Biochemist: The target is an Hpt domain-containing protein: MQDISPTVDFPYLEGFAAGDFVVIDAVLGLFCEQAQIWMALLETDGDQWIDAVHTIKGAARGIGAFPLGEACERAEAVGPAGIGAVRRALDAALLEVEAYRQGLAVRQA

The starting minibinder is: DEEEEFIKQLEFLIGFAIDTAENAIELGVNEEKIKRIIGLILSRLRKAQPEVLDEEIEELFKEIEDKLINDPGFTLEDLLPEARELLAAIRRRQ

This is the structural model for those sequences.
Amino acid sequence: MQDISPTVDFPYLEGFAAGDFVVIDAVLGLFCEQAQIWMALLETDGDQWIDAVHTIKGAARGIGAFPLGEACERAEAVGPAGIGAVRRALDAALLEVEAYRQGLAVRQA
Amino acid sequence: DEEEEFIKQLEFLIGFAIDTAENAIELGVNEEKIKRIIGLILSRLRKAQPEVLDEEIEELFKEIEDKLINDPGFTLEDLLPEARELLAAIRRRQ
Repeated sequence: MQDISPTVDFPYLEGFAAGDFVVIDAVLGLFCEQAQIWMALLETDGDQWIDAVHTIKGAARGIGAFPLGEACERAEAVGPAGIGAVRRALDAALLEVEAYRQGLAVRQA
Repeated sequence: DEEEEFIKQLEFLIGFAIDTAENAIELGVNEEKIKRIIGLILSRLRKAQPEVLDEEIEELFKEIEDKLINDPGFTLEDLLPEARELLAAIRRRQ
């Protein structure tokens, strides 16, 4: 229990831009746009997943999606066998990001 | 150091915006939406801690913002090289 990291550490992200929720929402919007592209790249044959995994790792760590970053790091080490874990972690991060953004929209209303 | 932390935040956010823009341009989707989101981020970041920005970085921010506001023909493809120059300036500061 105590070792379970949150799917997205939103308090970490909220430290950016002095808690400017307009910036935070905009950054998460870019993440959501990118995720659709990343999912497609992870499903293609060949080596396109390599650059995608590296990019996802940086983005994940930047927004506080640390388990997704760890999955990416493992995939870089083990190769294609790690892609499934990356996809599952990315799906989980997206669900949490979408829920969080919905909460921001309610607070702005 | 709070100044160093803010500069690292800028590097991440600008880099992430550039990566997003590159993919949007490559696939030809959502370019205007991505441009508007990036513009919002840049405007807010410049104003967050203006005293931390050196003159070169602040001038690059202002040039991009001015074009986003005043040039309706300024595209995401036009934005990308200017954003890269901004990122390079941020990295040089570190």

All structures and binding effects here come from prediction, not laboratory measurement.

Take F16L/A17Q. On helix 1, binder Phe16 nestles among target Val27, Leu30, Phe31, Gln34, Trp38 and Ala59, while binder Ala17 grazes Leu30. Does it help, hurt or neither?

Structural biologist: It hurts predicted binding. Leucine only brushes target Val27 and Ala59, and glutamine still just grazes Leu30. The hydrophobic pocket seems underfilled, though either swap could be responsible.

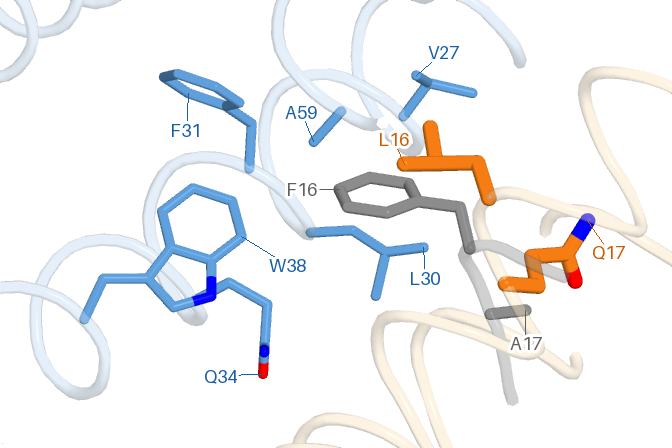
F16L/A17Q near target Val27, Leu30 and Ala59, with old side chains gray, new ones orange and target residues blue. The close-ups each come from a single predicted structure, whose polar contacts are dashed; only those that persist from model to model count as bonds in the text.

Biochemist: How does binding shift, if at all, with F16L/N30H? The binder's loop residue Asn30 hydrogen-bonds to target Glu33.

Structural biologist: It doesn't shift appreciably in the prediction. Leucine rests against target Leu30, and histidine keeps the Glu33 bond while adding packing, possibly offsetting the lost ring.

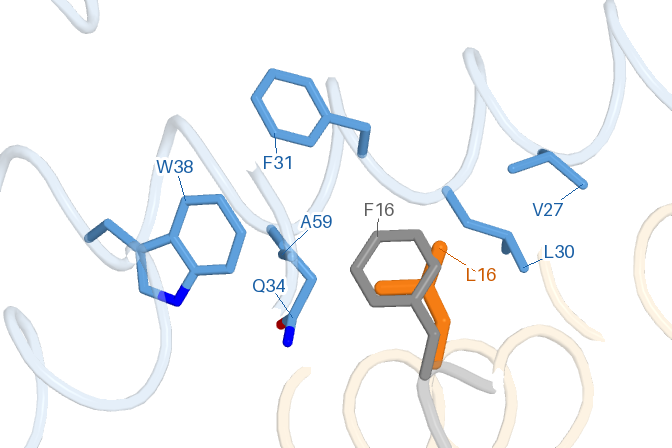
F16L near target Leu30, Phe31 and Trp38.

Biochemist: On helix 2, binder Lys33 forms a salt bridge with target Glu33, and binder Ile37 covers target Ala26 and Leu30. Which binds tighter, K33R/I37D or the current lead?

Structural biologist: The lead is predicted to. Arginine preserves the bridge, but aspartate hardly reaches Ala26. A charge facing that nonpolar patch is the likelier culprit.

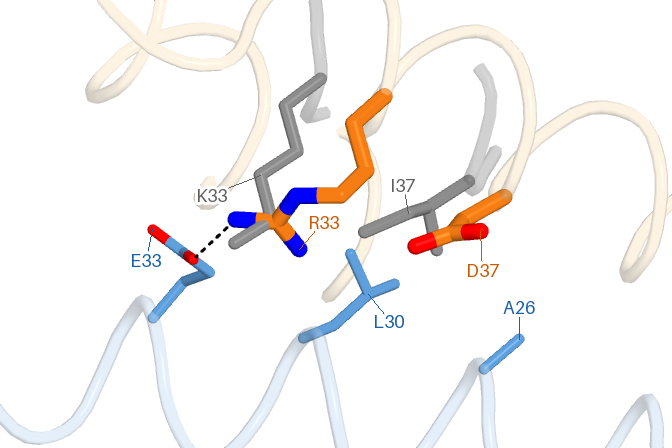
K33R/I37D near target Ala26, Leu30 and Glu33.

Biochemist: Binder Ala48, on helix 2, has no steady target contact. Is A48N a gain, loss or wash?

Structural biologist: A predicted loss. Asparagine hydrogen-bonds to target Asp20, but binder Phe16 leaves target Phe31 and Trp38. The new bond may not repay the disturbed packing.

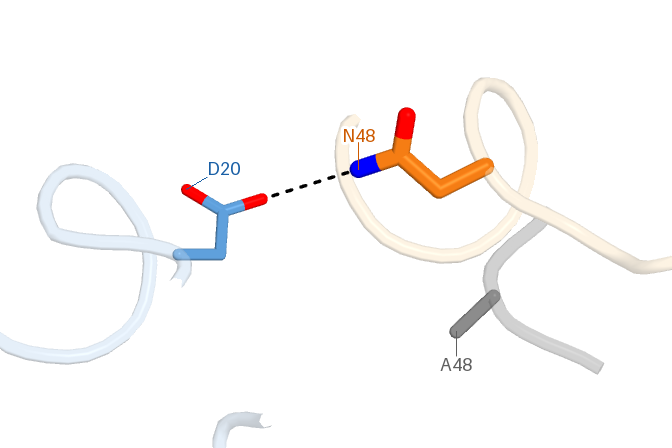
A48N beside target Asp20.

Biochemist: Rate I41R. Binder Ile41, on helix 2, lies against target Ala26, Val27 and Leu30.

Structural biologist: It hurts predicted binding badly, and no reliable bound arrangement emerges. Burying a long, charged side chain on that greasy surface is probably too costly.

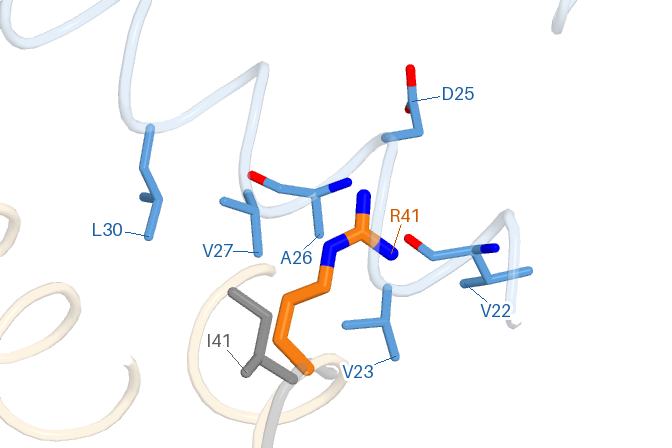
I41R laid onto the earlier design's pose, near target Ala26, Val27 and Leu30.

Biochemist: Does I34F move binding? Binder Ile34, on helix 2, touches target Leu30 and Glu33.

Structural biologist: Downward, in the prediction. The ring keeps both partners, but helix 1 loses contacts with target Val27, Leu30 and Ala59, so the bulk may displace that helix.

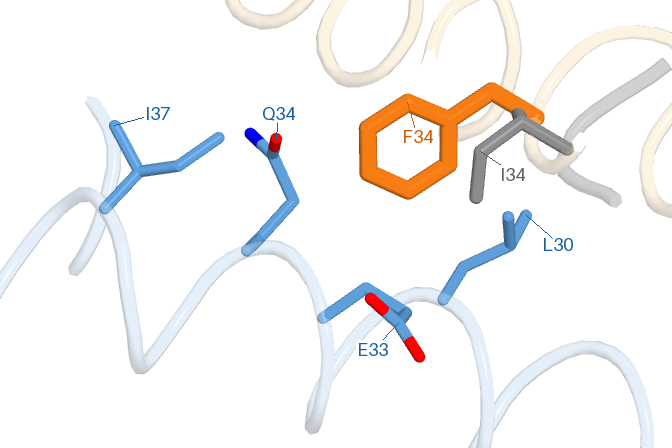
I34F beside target Leu30 and Glu33.

Biochemist: Compare Q9R/F16K with the lead. Binder Phe16 fills its pocket, while binder Gln9, on helix 1, touches target Phe16 and hydrogen-bonds to target Ala17's backbone.

Structural biologist: The lead is predicted to bind far better, and the candidate cannot be placed with confidence. Lysine in a hydrophobic pocket is the natural suspect, though arginine may contribute.

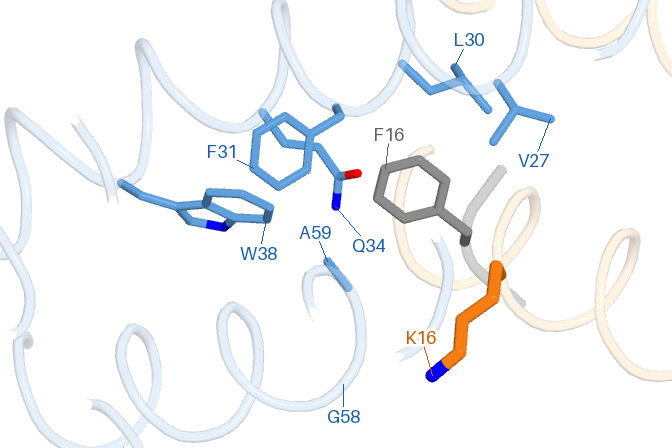
F16K near target Val27, Phe31 and Trp38.

Biochemist: A quick check on I34Y/I37W, replacing both binder isoleucines that flank target Leu30: gain, loss or wash?

Structural biologist: A large predicted loss. Tyrosine hydrogen-bonds to target Glu33 and tryptophan spreads across Ala26, Gly29, Leu30 and Glu33, while binder Asn30 loses its Glu33 bond. The rings may be too bulky for a close fit.

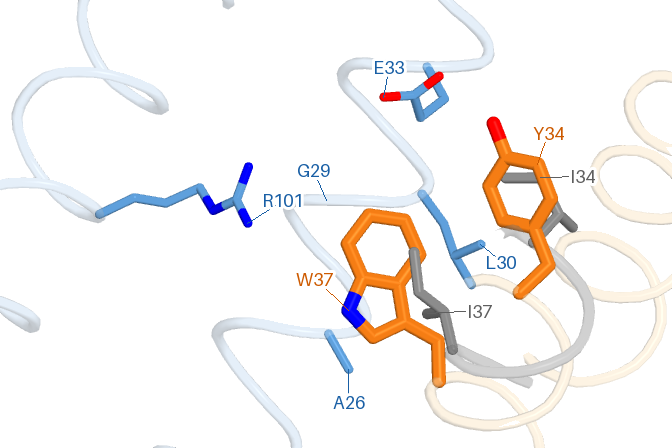
I34Y/I37W near target Ala26, Gly29, Leu30 and Glu33.

Biochemist: Binder Asn23, on helix 1, hydrogen-bonds to target Gln34. Is N23W helpful, harmful or neutral?

Structural biologist: Neutral, by prediction. Tryptophan gives up that bond to lean on target Ile37 and Leu41, apparently an even trade.

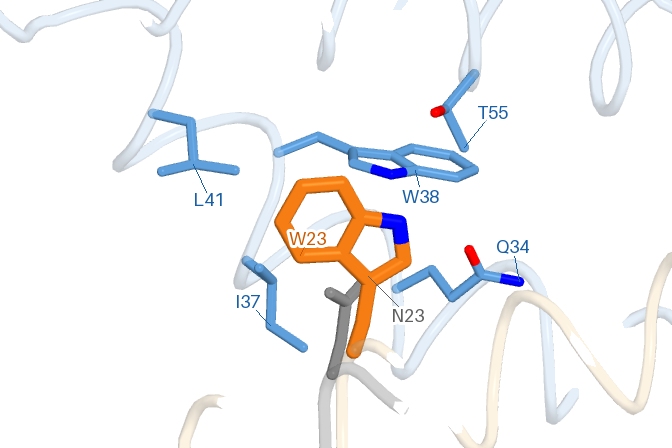
N23W near target Gln34, Ile37 and Leu41.

Biochemist: What about F12D/F16L? Binder Phe12, near the pocket-filling Phe16 on helix 1, touches target Phe16, Ala59, Gly62 and Ile63.

Structural biologist: Predicted binding shifts upward, making this the current lead. The binder repositions: aspartate sits against target Gly58 and Gly62, leucine meets Leu30, Phe31, Gln34, Trp38 and Ala59, and binder Glu5 and Gln9 engage target Tyr12. Removing both rings may let the helix settle better. Leucine's worth seems to depend on its neighbours.

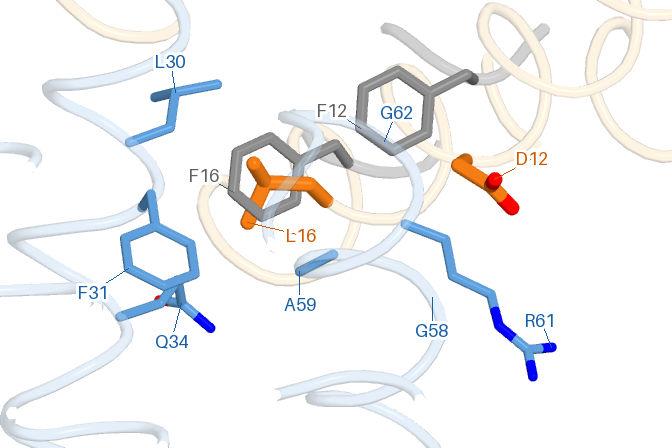
F12D/F16L near target Phe31, Gly58, Ala59 and Gly62.

Biochemist: Binder Leu16 now occupies the pocket, and binder Arg44, on helix 2, touches target Phe16 and Ala17, hydrogen-bonding to the former's backbone. Which binds tighter, L16W/R44F or this lead?

Structural biologist: The lead, according to the prediction. Tryptophan fits into the pocket, but binder Asp12 leaves the target glycines, perhaps levered away. Phenylalanine touches target Ala17 and Val23 but cannot make arginine's bond. Either swap could matter.

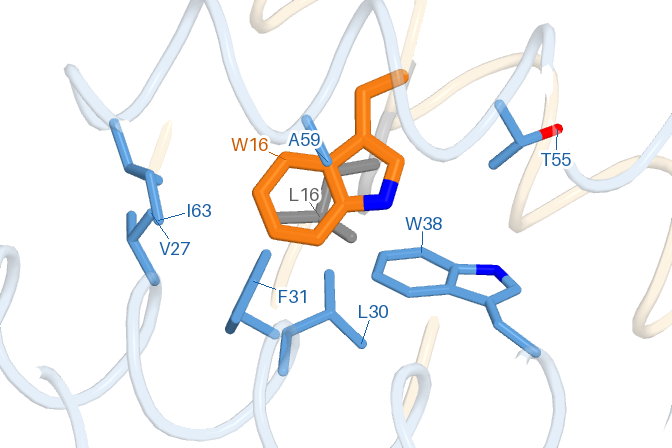
L16W near target Val27, Phe31 and Trp38.

Biochemist: Gain, loss or wash for D19N/Q49R? Binder Asp19, on helix 1, skims target Gln34 and Thr55; the binder's loop residue Gln49 has no lasting contact.

Structural biologist: A predicted gain, and both swaps carry forward. Asparagine hydrogen-bonds to target Trp38 and rests on Thr55, while binder Arg44 now forms a salt bridge with target Asp20. A neutral amide may suit the pocket's rim better, though Arg49, still without a steady partner, could act indirectly.

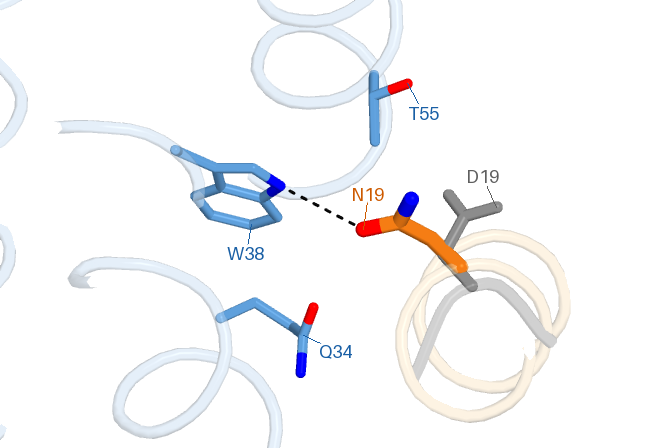
D19N near target Gln34, Trp38 and Thr55.

Biochemist: Rate L10F/N23I. On helix 1, binder Leu10 touches target Phe16, and binder Asn23 now touches target Ile37.

Structural biologist: It is predicted to be neutral, so the lead stays. Both replacements keep those partners, and gains elsewhere seem to balance lost contacts with target Val22 and Val23.

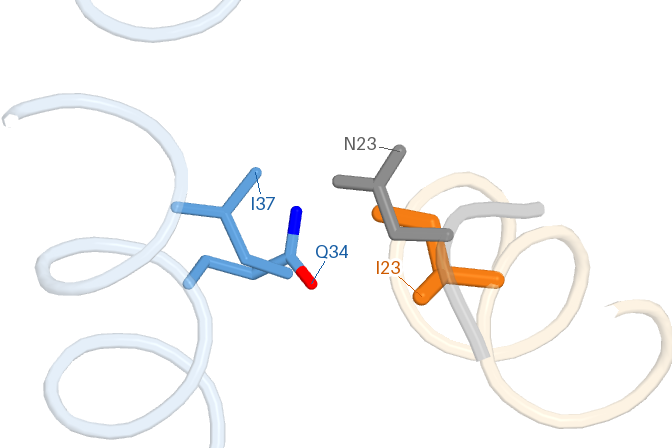
N23I near target Gln34 and Ile37.

Biochemist: Binder Ala24, on helix 1, has no regular target partner. Does binding shift with A24S?

Structural biologist: Predicted binding stays about level. Serine finds no partner either, so this small change probably goes unnoticed.

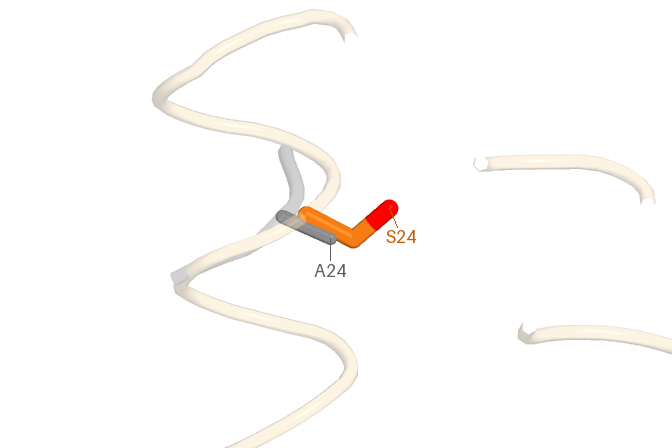
A24S, with no target residue close enough to draw.

Biochemist: How does N30R/R44N compare with the lead? Binder Asn30 now just grazes target Glu33, while binder Arg44 pairs with target Asp20 and covers Val22 and Val23.

Structural biologist: The lead is expected to bind tighter. The new arginine finds no steady partner, and the short asparagine retains only Val23. Losing the salt bridge and arginine's reach plausibly explains it, though the swaps aren't separated.

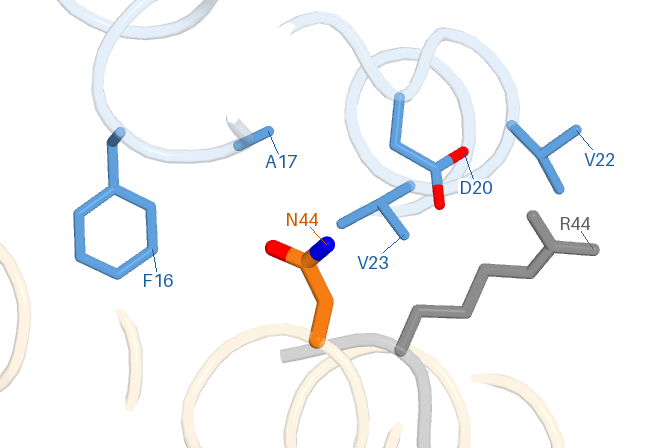
R44N near target Asp20, Val22 and Val23.

Biochemist: Binder Leu13, on helix 1, touches target Phe16 and Gly62. Is L13I a gain, loss or wash?

Structural biologist: A predicted gain, giving a new lead. Isoleucine keeps both and adds target Val27, while binder Glu5 gains a hydrogen bond to target Tyr12. Branching nearer the backbone probably fits this hollow better.

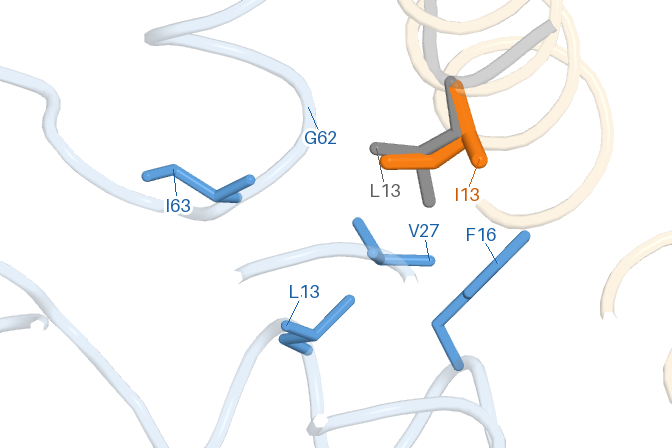
L13I near target Phe16, Val27 and Gly62.

Biochemist: Does L45I/R84K help, hurt or neither? Binder Leu45, on helix 2, touches target Phe16 and Val23; binder Arg84, on helix 4, has no steady contact.

Structural biologist: Neither, in the prediction. Isoleucine keeps Phe16 but drops Val23, apparently at little cost, and lysine stays unengaged.

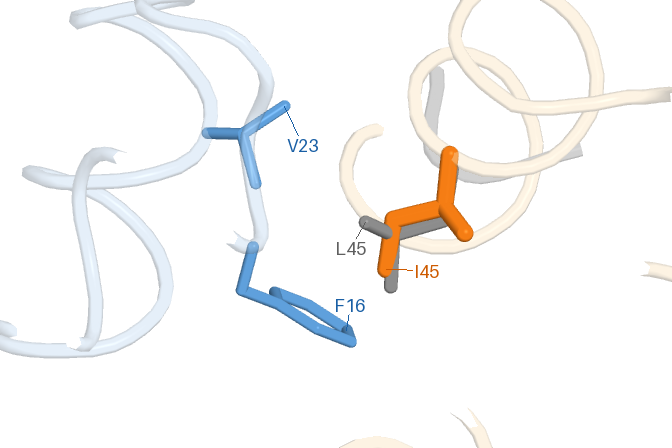
L45I near target Phe16 and Val23.

Biochemist: Which design comes out best overall?

Structural biologist: The one carrying F12D/L13I/F16L/D19N/Q49R, with a confidently modelled interface and far better predicted binding than the start: DEEEEFIKQLEDIIGLAINTAENAIELGVNEEKIKRIIGLILSRLRKARPEVLDEEIEELFKEIEDKLINDPGFTLEDLLPEARELLAAIRRRQ

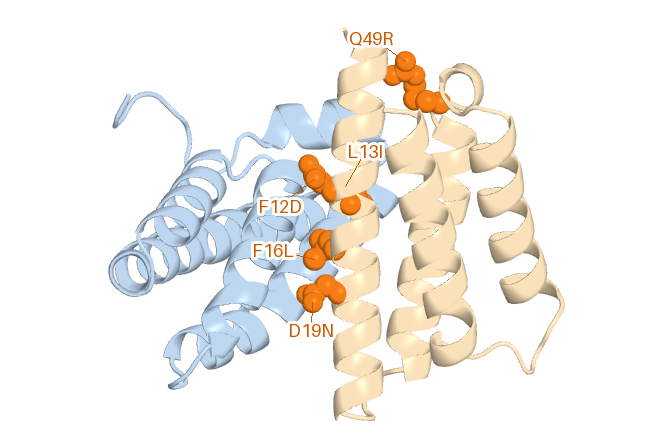
The final complex, target pale blue and binder pale orange, with side chains that differ from the start as orange spheres.

Biochemist: So what does this target want from a binder?

Structural biologist: The predictions favor snug aliphatic side chains at the centre. Binder Ile13 lies against target Phe16 and Val27, binder Leu16 fills the pocket by target Phe31 and Trp38, and binder Ile37 and Ile41 cover target Ala26 and Leu30. Leucine at 16 is favored alongside Asp12, a short residue facing the target glycines.

Around that core they favor polar partners: binder Glu5 and Gln9 for target Tyr12, Asn19 for target Trp38, Lys33 for target Glu33, and Arg44 for target Asp20. Binder position 23 tolerates varied side chains.

They disfavor charges at binder positions 16, 37 and 41, bulky rings at 34 and perhaps 37, and giving up Arg44, although much of that evidence comes from paired swaps. An extra hydrogen bond or a larger side chain seems a poor bargain when it unsettles the core.